How can a small helical protein grip a surface that mixes oily rings with charged loops? This site on a dirigent protein from Lamiales offers phenylalanines to cover, but beside them lie glutamates and arginines, which are costly to strip of water unless they find polar partners.

Target: MSNATNQSPKAVENWMENLKQSKPKVTKLHFYYHNSRNPEMNLSAVQVASAPVFSAQPPYFGVLTITDDPLTAGPEISSKRVGYAQGFYATSSLEEVSMLMGVTFVFTDGECNGSTLAVLGRNPIEERYRELPIVGGTGVFRLARGIVTLQTYFFNFTMALAIVEMNVVALHY

Starting binder: MKKRTREEIKEFVEAFYDENRDSAEDDVDLIYEMIKVLKKSGYTADERFEAMVILSDAIEEKQQ

All structures and mutation effects here are inferred from computer predictions, not measured. Each trial mutates the template, the best binder so far.

## Trial 1: Adding an acid

Problem: Binder A45, in helix 3, rests against target P59. What does A45→E do?

Solution: The variant ranks lower and cannot be placed reliably on the target. Glutamate may be too bulky here, and nearby target acids could repel it.

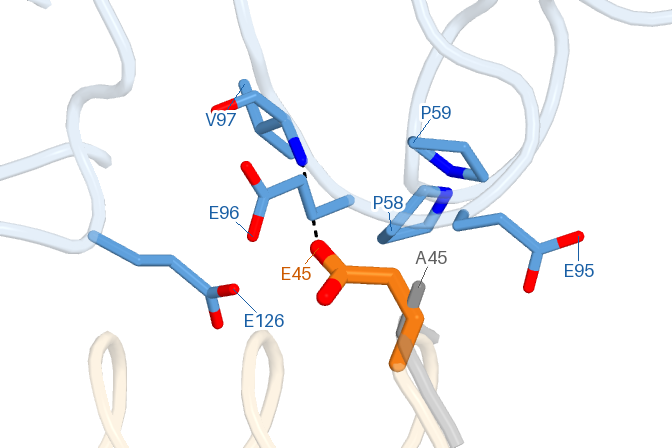
A45→E near target P58, P59, E95 and E96, with the old side chain gray, the new one orange and target residues blue. Dashes in these pictures mark polar contacts in a single prediction; the description keeps to bonds found in a majority of the models.

## Trial 2: Two tyrosines

Problem: In helix 2, K39 forms salt bridges with target E96, E126 and E127; in helix 3, M52 grazes target F155. How do K39→Y and M52→Y fare?

Solution: They are predicted to be tolerated, and the template stays. Y39 hydrogen-bonds to target E126, while Y52 meets target F155 and F157. New contacts may offset the lost salt bridges.

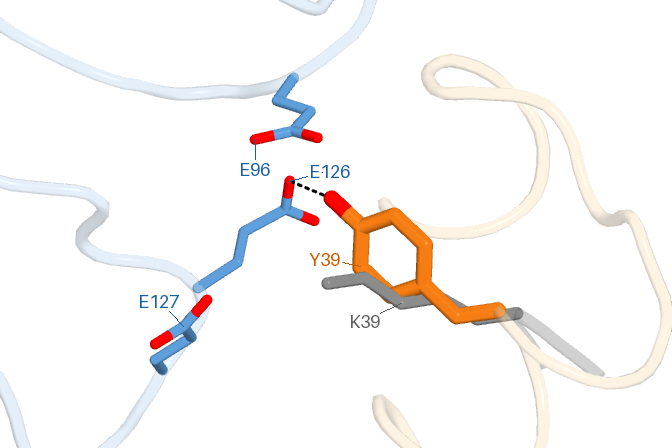
K39→Y beside target E96, E126 and E127.

## Trial 3: The middle of helix 2

Problem: Y32 lies against target E126, E127, R128 and F155, hydrogen-bonding to T152 and the I125 backbone. Binder I35 brushes target E126. What follows from Y32→N with I35→M?

Solution: The modelled interface deteriorates sharply, leaving no dependable pose. Losing the well-connected ring is the likelier cause, though neither mutation is tested alone.

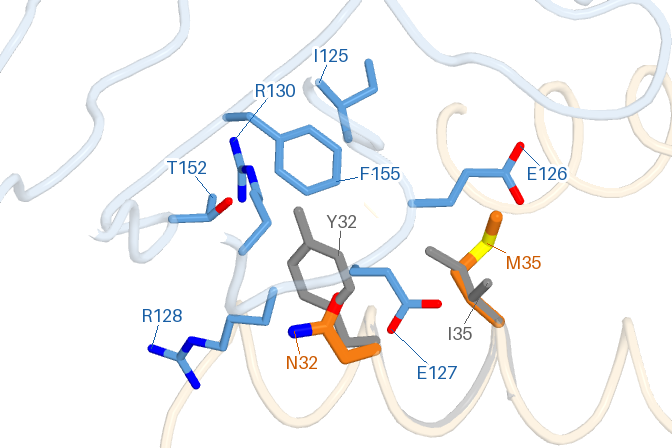
Y32→N and I35→M, laid onto the earlier pose, near target I125, E126, R128 and T152.

## Trial 4: Two acids in helix 3

Problem: D46 contacts target P58, and E60 hydrogen-bonds to target N156. Do D46→A and E60→P matter?

Solution: The ranking hardly moves. A46 only skims target P58 and P60 has no lasting contact, but binder D57 picks up target N156, perhaps compensating.

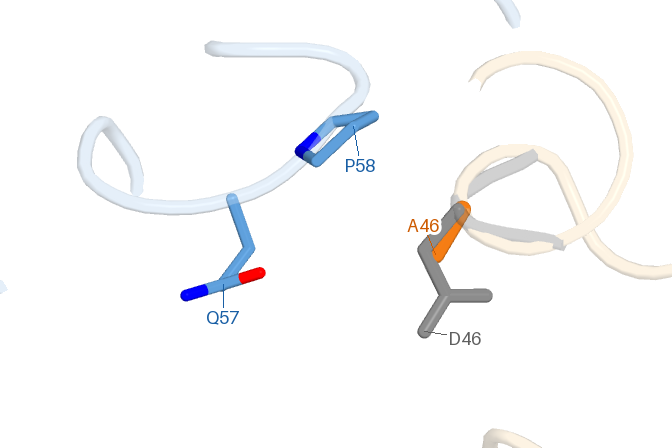
D46→A beside target Q57 and P58.

## Trial 5: One more carbon

Problem: V28, in helix 2, touches target R128 and T152. What does V28→I change?

Solution: The mutation is predicted to be neutral. I28 keeps target R128 and exchanges T152 for F155, apparently an even trade.

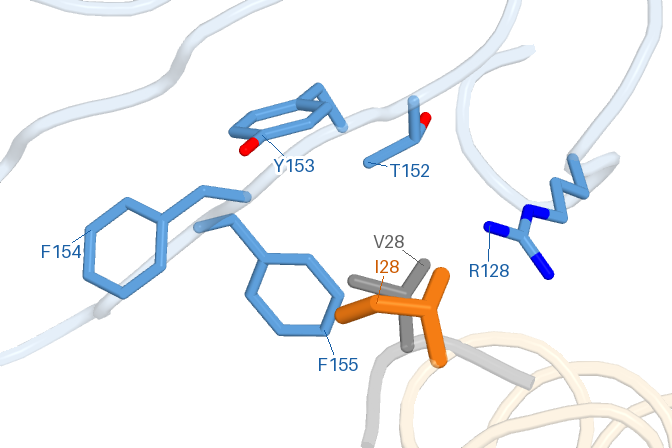
V28→I near target R128, T152 and F155.

## Trial 6: A loop charge

Problem: Binder loop residue D26 forms a salt bridge with target R128. How does D26→H fare?

Solution: It ranks level with the template. H26 finds no steady partner, so the bridge may be worth little, or new bonds from helix 3 to target N156 may replace it.

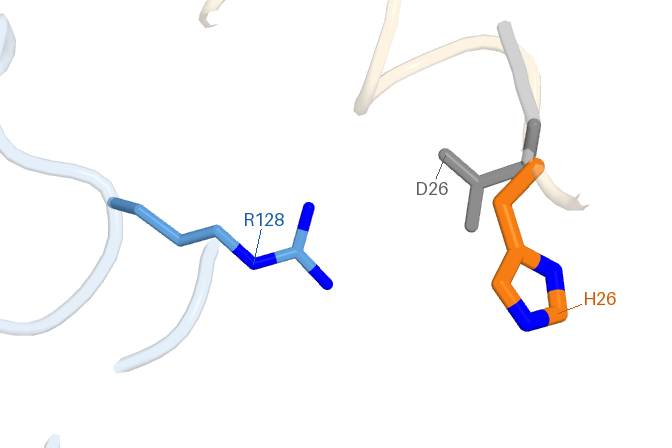
D26→H beside target R128.

## Trial 7: A ring and a hydroxyl

Problem: A45 sits against target P59, and D57 hydrogen-bonds to target T158. What about A45→Y with D57→S?

Solution: The pair is predicted to be damaging, and its placement is uncertain. Crowding at position 45 would fit trial 1, although D57→S may contribute.

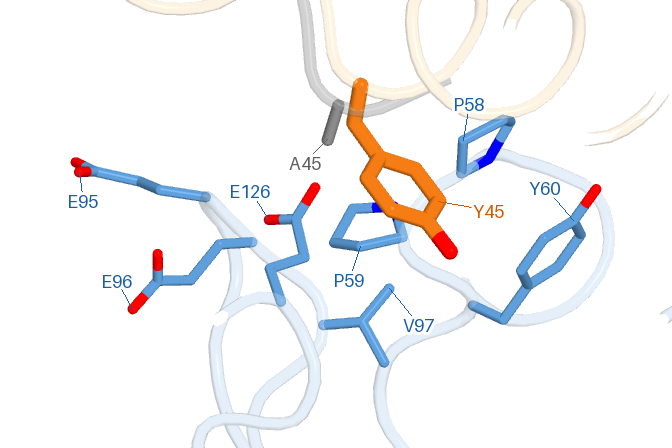
A45→Y among target P58, P59, Y60, E95 and E96.

## Trial 8: Reversing a charge

Problem: Binder E60 hydrogen-bonds to target N156. What happens with E60→K?

Solution: The modelled interface is about as good as before. K60 scarcely reaches target N156, suggesting, as in trial 4, that this bond is dispensable.

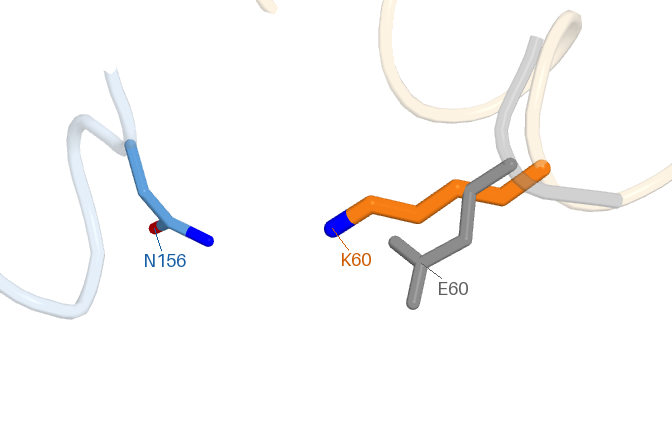
E60→K near target N156, with the old binder laid onto the new pose.

## Trial 9: Two small side chains

Problem: A45 touches target P59, while S56 contacts and hydrogen-bonds to target N156. Where do A45→N and S56→I lead?

Solution: They are predicted to destabilize the complex, and no trustworthy pose emerges. All three variants enlarging A45 rank lower, suggesting limited room, though S56→I could share the blame.

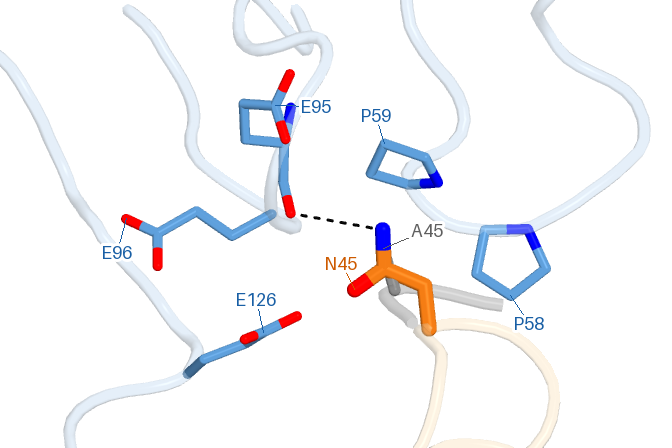
A45→N near target P58, P59, E95 and E96.

## Trial 10: From branch to ring

Problem: V53, in helix 3, leans on target F157. What does V53→F do?

Solution: The variant ranks higher and becomes the template. F53 still meets target F157, which binder M52 now also contacts. The larger side chain probably covers this nonpolar patch more fully, outweighing losses such as binder D57's bond to target T158.

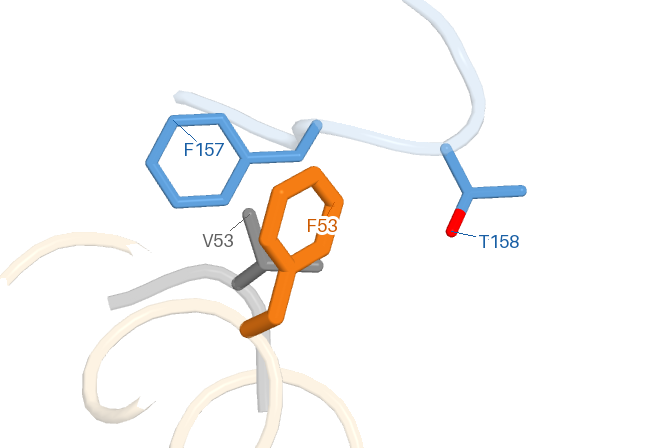
V53→F beside target F157 and T158.

## Trial 11: Moving a positive charge

Problem: In helix 3, D46 now grazes target Q57 and P58. Binder R48 hydrogen-bonds to the target's E95 backbone and pairs with its E126. How do D46→K and R48→V fare?

Solution: The design ranks far lower. K46 gains a hydrogen bond to target Q57, but V48 holds nothing steadily. Losing arginine's long reach to the acidic loops is a plausible cause, though the mutations are not separated.

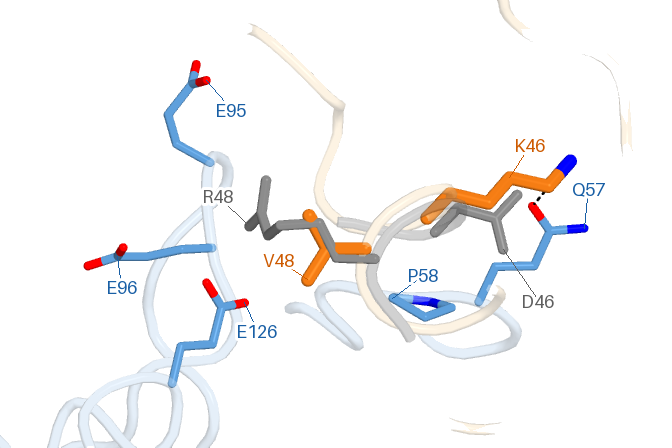
D46→K and R48→V near target Q57, P58, E95 and E126.

## Trial 12: Two isoleucines

Problem: F49, in helix 3, contacts target P58, V97, E126 and F157; binder F53 also meets that F157. What follows from F49→I with F53→I?

Solution: The pair is predicted to be tolerated, without displacing the template. Both isoleucines reach target F157, and I49 retains target P58 and V97. Nonpolar coverage seems to matter more than aromaticity.

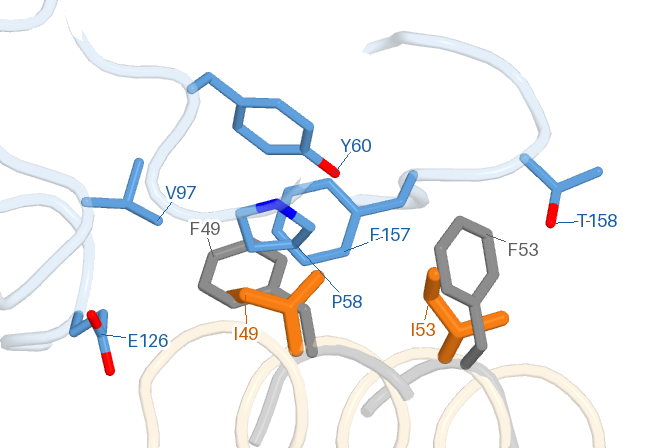
F49→I and F53→I near target P58, V97 and F157.

## Trial 13: Trimming two aromatics

Problem: Y32 lies along target E126 to R128 and hydrogen-bonds to target I125 and T152; F49 touches target P58, V97, E126 and F157. What do Y32→F and F49→L do?

Solution: The ranking is essentially unchanged. F32 loses the hydrogen bonds but keeps most packing, and L49 meets target Y60 and F157. Alongside trial 3, this suggests that the ring at 32 matters more than its hydroxyl.

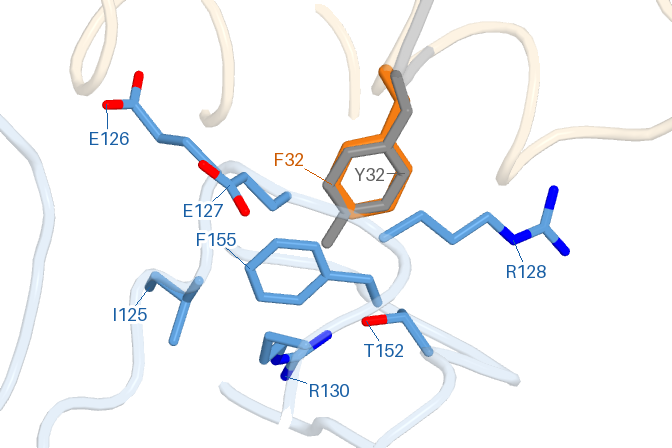
Y32→F near target I125, E126, R128 and T152.

## Trial 14: An isomer and an amide

Problem: I31, in helix 2, rests on target F155, and D46 brushes target Q57 and P58. What comes of I31→L with D46→N?

Solution: The modelled interface improves greatly, making this the template. L31 spans target F155 and F157, and N46 meets target Y60. Binder D27 and V28 also reach target F155, while binder D29 replaces D26 opposite target R128. Leucine's shape may fit the two rings better, and a neutral amide may be easier to bury than an acid, but neither mutation can claim the credit alone.

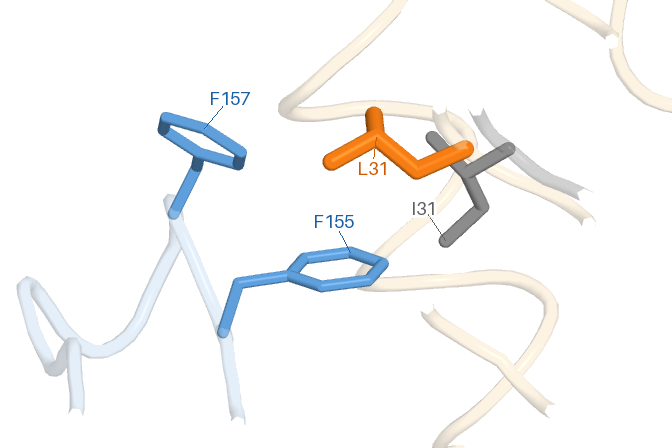
I31→L beside target F155 and F157.

## Trial 15: The amino terminus

Problem: Binder loop residues K2 and K3 make no persistent target contact. Do K2→R and K3→P register?

Solution: The variant ranks alongside the template. Neither new residue engages the target, presumably because both lie too far away.

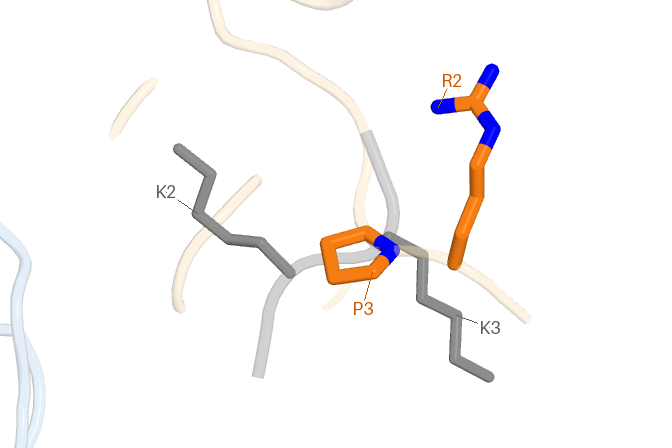
K2→R and K3→P, with the old binder laid onto the new pose and no target residue close enough to draw.

## Trial 16: Charge and bulk

Problem: I35 now presses on target E126, while S56 touches target N156 and hydrogen-bonds to the F157 backbone. What about I35→K with S56→Y?

Solution: The pair is predicted to be severely damaging. K35 hardly reaches target E126 despite their opposite charges. Y56 bonds to the backbone of target F155, while binder D27, V28 and L31 lose their packing against that residue. The bulky tyrosine may dislodge them, though the lysine could also be responsible.

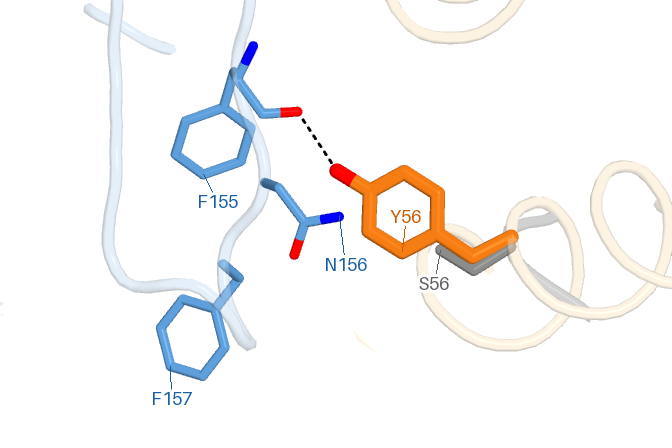
S56→Y near target F155, N156 and F157, with the old binder laid onto the new pose.

## Trial 17: Elsewhere on helix 2

Problem: Binder E33 and V37 have no steady target partners. What do E33→Q and V37→A change?

Solution: They are predicted to be neutral, and the template stands. Both positions remain outside the interface, which probably explains the indifference.

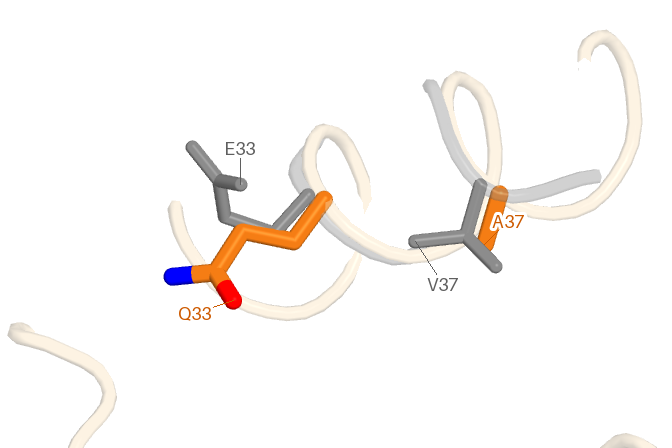
E33→Q and V37→A, with no target residue close enough to draw.

## What this target wants

The best design comes from trial 14, carries I31→L, D46→N and V53→F, and ranks far above the start, with a confidently predicted interface.

Final binder: MKKRTREEIKEFVEAFYDENRDSAEDDVDLLYEMIKVLKKSGYTANERFEAMFILSDAIEEKQQ

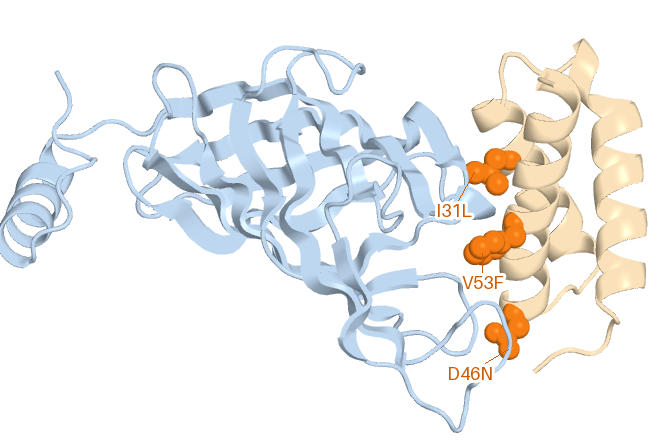
The final complex, with the target pale blue, the binder pale orange and side chains that differ from the start as orange spheres.

The predictions favor nonpolar cover for target F155 and F157, supplied by binder positions 28, 31, 49, 52 and 53. Phenylalanine outranks valine at 53, although isoleucines at 49 and 53 together serve about as well as the rings. Leucine at 31 is favored in combination with asparagine at 46, which meets target Y60.

Against the charged loops, they favor an aromatic ring at binder position 32 and probably arginine at 48, reaching target E126 and the E95 backbone. The charges at binder positions 26 and 60 appear negotiable.

They argue against enlarging binder A45 and, on the evidence of paired mutations, against shrinking Y32 or R48 to small side chains, or combining lysine at 35 with a bulky residue at 56.